Target, copper resistance protein C: MVSPARTFRYTLLVLASALTAPTVWAHAHLTHQYPAADAEVVAAPQALTLNFSEGIEPGFSGATITGPKHEGIKTRPAKRNEQDKKQLIVPLDETLKPGQYTVNWHVVSVDGHKTKGQYTFRVK

Starting binder, an 86-residue minibinder: DEELVEAFLRFLIRHARFFSREFQREVGRRLFEGEEPSPEVLRELLRMALREIRRASRRVRRAFERFLRRYPGEATREVLRELLSQ

Computed backbone of the complex, before any changes:
């Protein structure tokens, strides 16, 4: 049997948590990308596109991509889509062969917050 | 110190026209090499920023001074002394 005092204490903790931590994302997080995470694409992409929850600053942002043998893939400098300032574009400077690729990305939001992450995709 | 790094990035974004593309890429690379940059890395980046704004207006240089003063520490105090000796 739970005493009234213990029940009251749990209620206060839940309310305090809700009041002290509004879940506003201050950091950009990846919302979708092409190729998508875990996707298998037939045609080798000519660029990676990464879409974020906030606007990003392209000068401080970027991505690296490694191939199935852990080799670095040549890219051109990352840029922002100026018609969608939440999208980072990473042009590829070589044709991707069949296999699994790992993308490591890092972004700085327009508010100066740093975020990084990783995903994979495959080329048939 | 995450607060200092975020303040530094905000300064760089606000005054981006005074920072070369090469410097901006170096900042991105160095700040993401681990969980947190070492004091030595941060000092180096702050010194590079100081060199980049050498030809900037007095307004921009004063803004950098205000930033350095607001976040006192080993790296920022050293760079502040360099700024004030110019």
């Amino acid at each position: 049997m739970v005493s009234p005092a213990r029940t009251f204490r749990y209620t206060l903790l839940v309310l305090a948590s809700a009041l002290t931590a509004p879940t506003v994302w201050a950091h950009a997080h990846l919302t979708h990308q092409y190729p998508a995470a875990d996707a298998e694409v037939v045609a080798a992409p000519q660029a990676l596109t990464l879409n974020f929850s906030e606007g990003i600053e392209p000068g401080f942002s970027g991505a690296t991509i490694t191939g199935p043998k852990h080799e670095g893939i040549k890219t051109r400098p990352a840029k922002r889509n100026e018609q969608d300032k939440k999208q980072l574009i990473v042009p590829l400077d070589e044709t991707l062969k069949p296999g699994q690729y790992t993308v490591n990305w890092h972004v700085v939001s327009v508010d100066g917050h740093k975020t990084k992450g990783q995903y994979t995709f495959r080329v048939k | 110190d995450e607060e200092l790094v975020e303040a530094f990035l905000r300064f760089l974004i606000r005054h981006a026209r005074f920072f070369s593309r090469e410097f901006q890429r170096e900042v991105g690379r160095r700040l993401f090499e681990g969980e947190e940059p070492s004091p030595e890395v941060l000092r180096e980046l702050l010194r590079m920023a100081l060199r980049e704004i050498r030809r900037a207006s007095r307004r921009v240089r004063r803004a950098f001074e205000r930033f350095l003063r607001r976040y006192p520490g080993e790296a920022t105090r050293e760079v502040l002394r360099e700024l004030l000796s110019q």

The site on the target had two parts. One was a short stretch made up of loop residue Glu57 and helical residues Gly59 and Phe60. The other was a pair of strands running from His106 to Lys116, with a turn at Val110 and Asp111.

The starting binder met this surface with its first two helices. From helix 1, Val5 lay against target Lys114, Glu6 hydrogen-bonded to His113, Leu9 covered Val108 and Gly112, and Arg10 rested on Asp111. Binder Leu12 and Ile13 joined Gln24 and Val27 of helix 2 around target Phe60. Farther along helix 2, the backbone of Leu31 hydrogen-bonded to target Lys114, and Phe32 spread across the strands.

All structures and outcomes here were computed, and no affinity was measured. Each design was made from, and compared with, the best one so far, called the parent.

## Design 1: position 32

Under Phe32→Asn, the predicted affinity of the binder rose. The phenylalanine, at the end of helix 2, had contacted target His106, Val108, Lys114, Thr115 and Lys116. The smaller asparagine kept His106 and Lys116, and its backbone formed a hydrogen bond to Lys116. Elsewhere, binder Arg25 gained a main-chain hydrogen bond with target Gly59.

A compact polar residue may have suited this lysine-flanked surface better than an aromatic ring, letting the helix settle into backbone hydrogen bonds. This design became the parent.

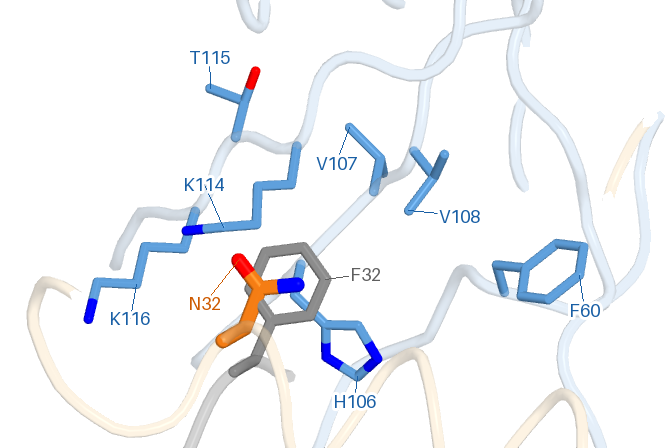
Phe32→Asn near target His106, Val108, Lys114 and Lys116, with the old side chain in gray, the new one in orange and target residues in blue. These views use one predicted model apiece and draw its polar contacts as dashes; some don't hold up in repeat predictions, and the text doesn't count them.

## Design 2: positions 28, 31 and 35

The Gly28→Leu + Leu31→Asn + Glu35→Met variant was predicted to bind the target far worse. No reliable binding pose emerged, so only the old contacts were informative. Binder Gly28 had grazed target Phe60 and His106, Leu31 had made its backbone hydrogen bond to Lys114, and loop residue Glu35 had skimmed Lys114 and Lys116.

A leucine may not have fitted where glycine let helix 2 approach closely. However, the design also removed a hydrophobic side chain and an acid near the lysines, and these effects could not be separated.

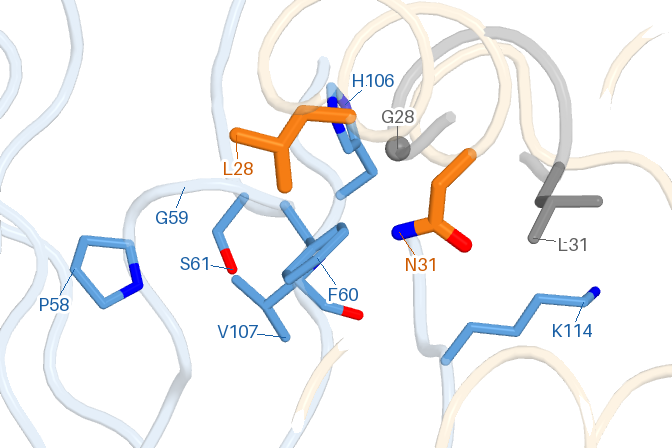
Gly28→Leu and Leu31→Asn, laid onto the parent's pose near target Phe60, His106 and Lys114.

## Design 3: positions 6 and 12

Following Glu6→His + Leu12→Ile, the complex was predicted to be much less stable. In the parent, binder Glu6 had rested against target His113. The histidine contacted Gly112 and His113 and hydrogen-bonded to His113 and the backbone of Asp111. Binder Ile12 still met target Phe60, as the leucine had, and Leu9 now reached it too.

Despite these gains along helix 1, the backbone bond from binder Asn32 to target Lys116 disappeared. The binder may have shifted at the expense of helix 2, though neither substitution could be singled out.

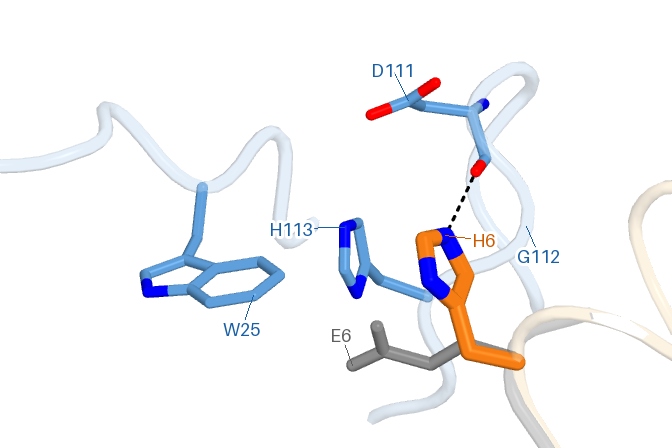
Glu6→His beside target Asp111, Gly112 and His113.

## Design 4: position 29

Under Arg29→Glu, predicted affinity fell sharply. The arginine, on helix 2, had only brushed target His106, and the variant could not be placed on the target with confidence. The substitution reversed a charge, but so marginal a contact did not explain so large a loss. The parent stayed as it was.

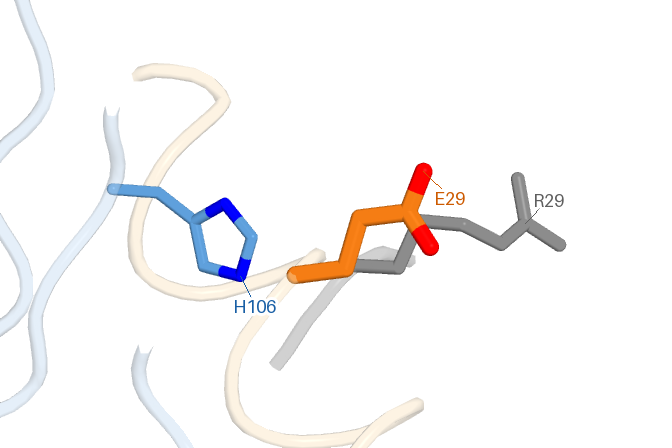
Arg29→Glu, laid onto the parent's pose next to target His106.

## Design 5: positions 24 and 52

The Gln24→Arg + Glu52→Ile variant was expected to bind far more weakly. Binder Gln24 had lain against target Gly59 and Phe60, whereas the arginine kept only Phe60. Position 52, on helix 3, had no lasting target contact in either form. New contacts from binder Leu9 to Phe60 and from Arg10 to Asp111 did not make up the difference.

The longer, charged side chain may have fitted poorly beside Gly59. Replacing a glutamate with isoleucine could also have disturbed the binder itself.

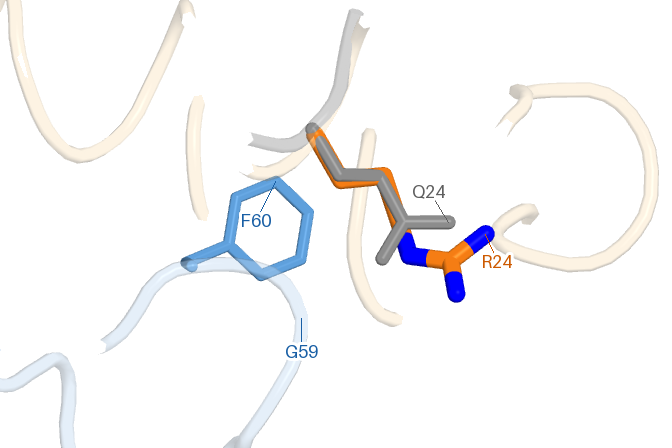
Gln24→Arg beside target Gly59 and Phe60.

## Design 6: position 35

Following Glu35→Asp, the modelled complex was about as stable as before. The glutamate, in the loop after helix 2, had made glancing contact with target Lys114 and Lys116. With aspartate, the backbone at this position hydrogen-bonded to Lys114, and binder Arg10 settled against target Asp111. Either acid seemed acceptable near the lysines, but the added contacts brought no clear benefit and the parent was retained.

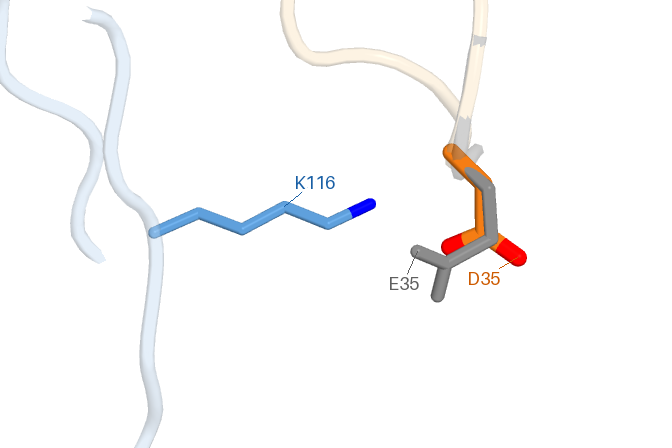
Glu35→Asp near target Lys116.

## Design 7: positions 9 and 29

Under Leu9→Ser + Arg29→Glu, computed affinity dropped steeply. No dependable pose was found. Binder Leu9 had covered target Val108 and Gly112, a nonpolar patch that a small, polar serine would be expected to cover poorly. Yet Arg29→Glu, at the fringe of target His106, had caused a similar drop alone in this parent, so the result did not establish the cost of losing the leucine.

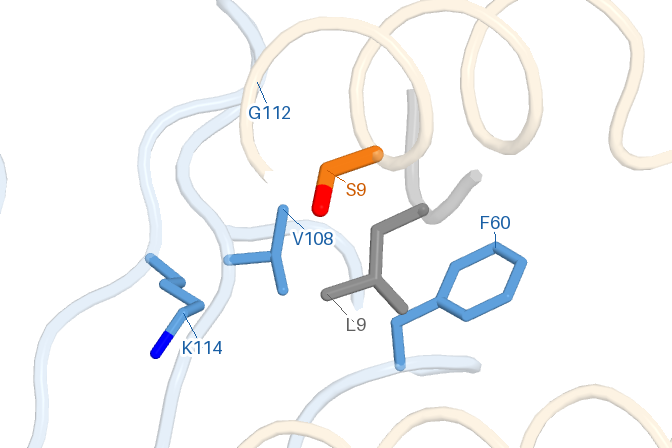
Leu9→Ser near target Phe60, Val108, Gly112 and Lys114.

## Design 8: positions 27, 29 and 35

The Val27→Ile + Arg29→Glu + Glu35→Asp variant was expected to bind about as well as the parent. Binder Ile27 kept the valine's contact with target Phe60, and Glu29 grazed His106 as the arginine had. The Asp35 backbone again bonded to Lys114, and binder Arg10 again met Asp111.

The large penalty seen earlier with Glu29 was absent, suggesting that its effect depended on the surrounding sequence. The contacts did not show which companion offset it, and none of these substitutions was kept.

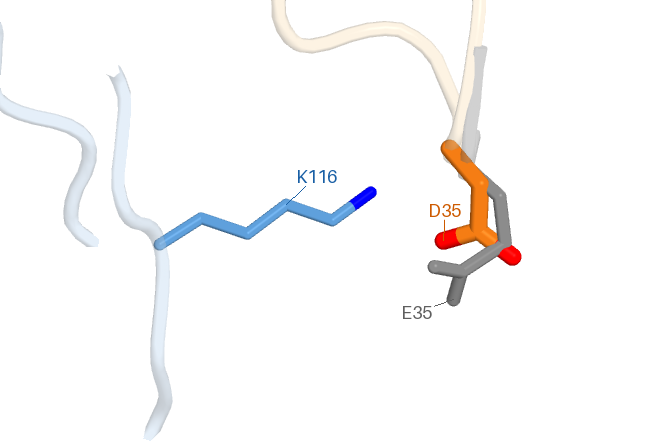
Glu35→Asp, one of this design's substitutions, near target Lys116.

## Design 9: positions 10 and 33

Following Arg10→Phe + Glu33→Lys, the predicted complex was far less stable. Its geometry could not be determined with confidence. In the parent, binder Arg10 had lightly touched target Asp111 and Gly112, and loop residue Glu33 had lightly touched Lys116.

Both substitutions removed a charge complementary to the nearby target residue, and the second put a lysine near a lysine. Poorer electrostatic matching was a plausible cause, although the share of each was unknown.

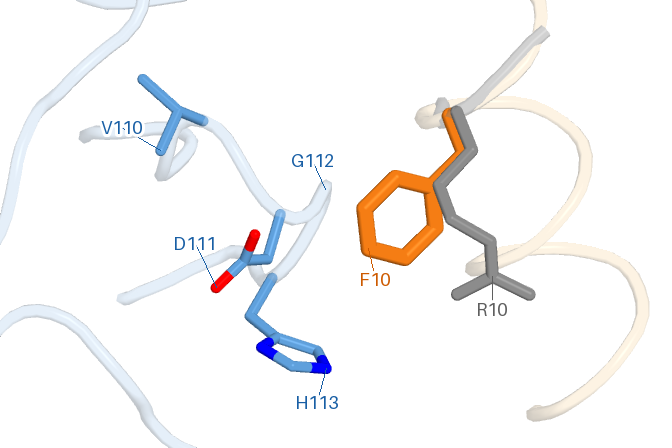
Arg10→Phe, laid onto the parent's pose near target Val110, Asp111, Gly112 and His113.

## Design 10: positions 6 and 13

Under Glu6→Ser + Ile13→Arg, expected affinity declined greatly, and no trustworthy pose was obtained. Binder Glu6 had contacted target His113, while Ile13 had lain against Glu57 and Phe60. Arginine might in principle pair with Glu57, but it put a charge into the nonpolar group around Phe60. Serine may also have been too short to reach His113. Either change could have contributed.

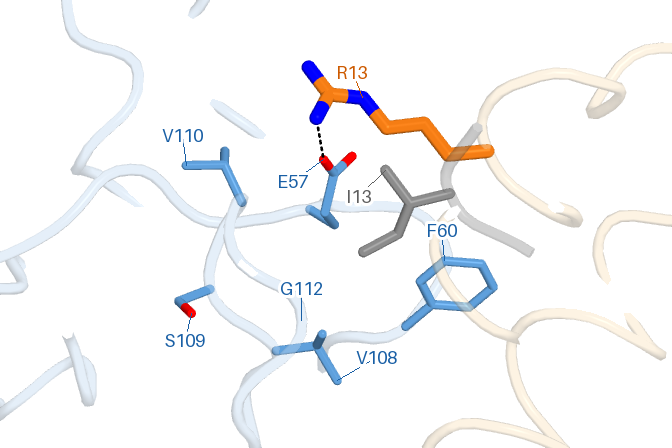
Ile13→Arg near target Glu57, Phe60, Val108 and Val110.

## Design 11: positions 29, 37 and 65

The Arg29→Glu + Pro37→Val + Glu65→Ala variant was predicted to bind better. Little changed at the interface. Binder Glu29 still only skimmed target His106, and Val37 just reached Lys114, where the proline had made no steady contact. Position 65, on helix 4, remained clear of the target.

Removing the proline may have relaxed the loop, and alanine generally suits a helix, but the contacts did not account for the gain. All three substitutions were carried forward in the new parent, including the glutamate that had fared so poorly alone.

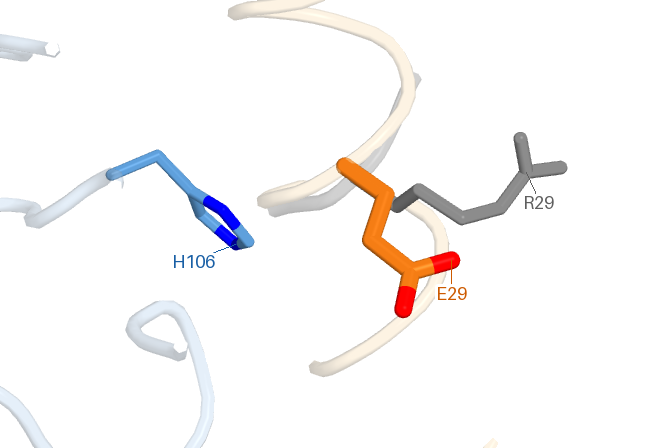
Arg29→Glu beside target His106.

## Design 12: positions 5, 12 and 37

Following Val5→Ile + Leu12→Phe + Val37→Pro, the computed stability of the complex fell a long way. The binder no longer took up a well-defined pose. Its Val5 had rested on target Lys114, Leu12 on Phe60, and Val37 at the margin of Lys114.

A phenylalanine at 12 may have crowded the target's own ring. Restoring the proline also undid one of design 11's substitutions, possibly one that made Glu29 tolerable, so crowding was not the only explanation.

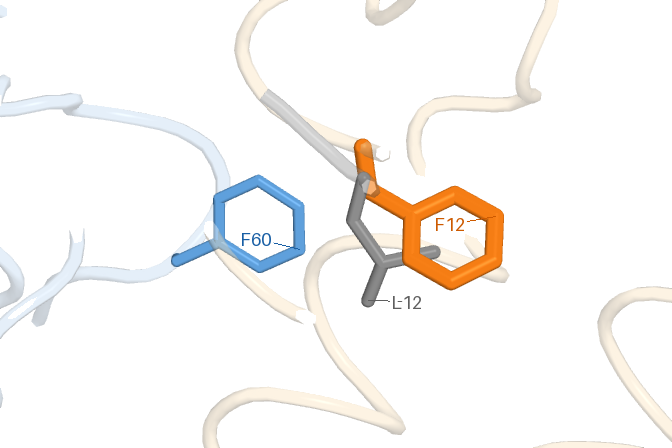
Leu12→Phe beside target Phe60.

## Design 13: positions 5 and 35

Under Val5→Ile + Glu35→Asp, predicted affinity hardly moved. Binder Ile5 lay against target Lys114 as the valine had, and Asp35 formed a salt bridge with Lys116, which the glutamate had only grazed. An exposed ion pair often adds little because it competes with water. The parent was kept, and the tolerance of Ile5 here pointed toward the other substitutions as the likelier trouble in design 12.

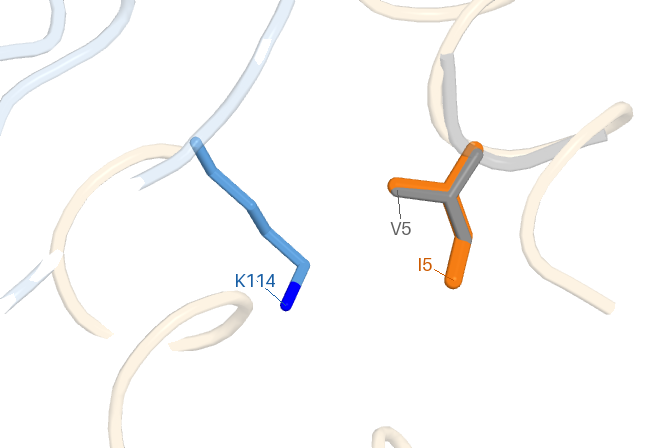
Val5→Ile beside target Lys114.

## Design 14: positions 24 and 32

The Gln24→Lys + Asn32→Phe variant was predicted to bind less well than the parent. Binder Lys24 retained the glutamine's contacts with target Gly59 and Phe60 and added a salt bridge to Glu57. Phe32 contacted His106, Val108, Lys114 and Lys116, but lacked the asparagine's backbone bond to Lys116.

Elsewhere, binder Ile13 reached target Val110 and the Glu35 backbone bonded to Lys114. Against that, Val5 left Lys114, Leu9 left Val108, and the main-chain bond between Arg25 and Gly59 was lost. Both lost hydrogen bonds had first appeared with Asn32, which made the returning ring the likelier cause, although Lys24 was not tested alone.

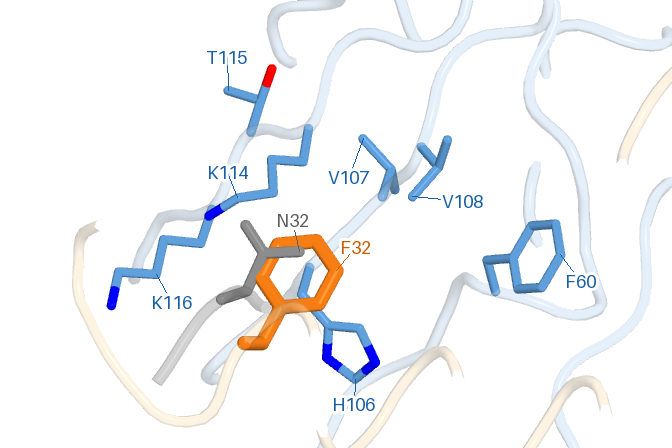
Asn32→Phe near target His106, Val108, Lys114 and Lys116.

## Design 15: positions 16 and 48

Following Ala16→Lys + Met48→Glu, the complex was predicted to be more stable. Binder Ala16, on helix 1, had made no consistent target contact, whereas the lysine reached out to form a salt bridge with Glu57. Position 48, on helix 3, stayed out of the interface.

Unlike the basic residues tried at 13 and 24, Lys16 approached the acid without replacing a neighbor of Phe60. That was a plausible source of the gain, though an indirect effect of Glu48 could not be excluded. Both substitutions entered the parent.

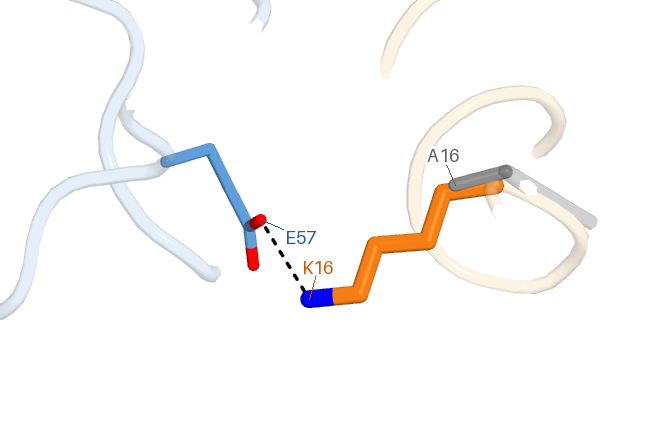
Ala16→Lys near target Glu57.

## Design 16: position 27

Under Val27→Tyr, modelled affinity dropped markedly. The tyrosine still contacted target Phe60, as the valine had, but its surroundings rearranged. Binder Leu9 moved against Phe60, and Leu31 traded its backbone hydrogen bond to Lys114 for a packing contact. Val5 and Asn32 both lost touch with Lys114.

Since isoleucine had been accommodated here in design 8, the much larger ring probably displaced the helices from their fit along the strands. The substitution was not kept.

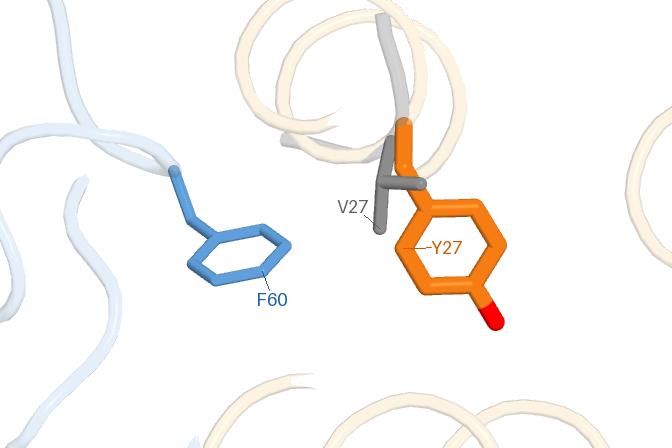
Val27→Tyr beside target Phe60.

## The best design and the target's preferences

Design 15 was the best overall: DEELVEAFLRFLIRHKRFFSREFQREVGERLNEGEEVSPEVLRELLREALREIRRASRRVRRAFARFLRRYPGEATREVLRELLSQ

It differed from the start by Ala16→Lys + Arg29→Glu + Phe32→Asn + Pro37→Val + Met48→Glu + Glu65→Ala. It was predicted to bind far better than the starting binder, with a confidently modelled interface.

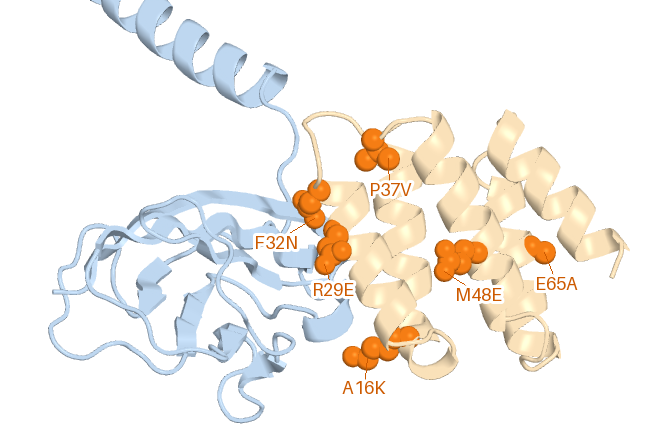
The whole final complex, with the target in pale blue, the binder in pale orange and side chains that differ from the start as orange spheres.

The predictions favored surrounding target Phe60 with moderate aliphatic side chains at binder positions 12, 13 and 27, with Gln24 alongside Gly59. On the strands, the best design kept Leu9 over target Val108 and Gly112, Val5 against Lys114 (isoleucine was also tolerated), and Glu6 bonded to His113. Target Glu57 appeared best served by a lysine reaching in from position 16.

Along helix 2 and the following loop, the predictions favored a close fit held by the binder's backbone: Arg25 to target Gly59, Leu31 to Lys114, and Asn32 and Gly34 to Lys116. Asparagine over phenylalanine at 32 was the only gain traced to a single substitution. Either acid served at 35, while Glu29 was acceptable only alongside other changes.

The clearest things to avoid, by these predictions, were a large ring at 27 or 32 and Glu29 introduced alone. Evidence from combined substitutions also argued, less firmly, against bulk at 12 or 28, a polar residue at 9, arginine at 13 or 24, and losing the complementary charges at 10 and 33. Extra contacts were no guarantee of better predicted binding, particularly when they came at the cost of the backbone hydrogen bonds to target Gly59, Lys114 and Lys116.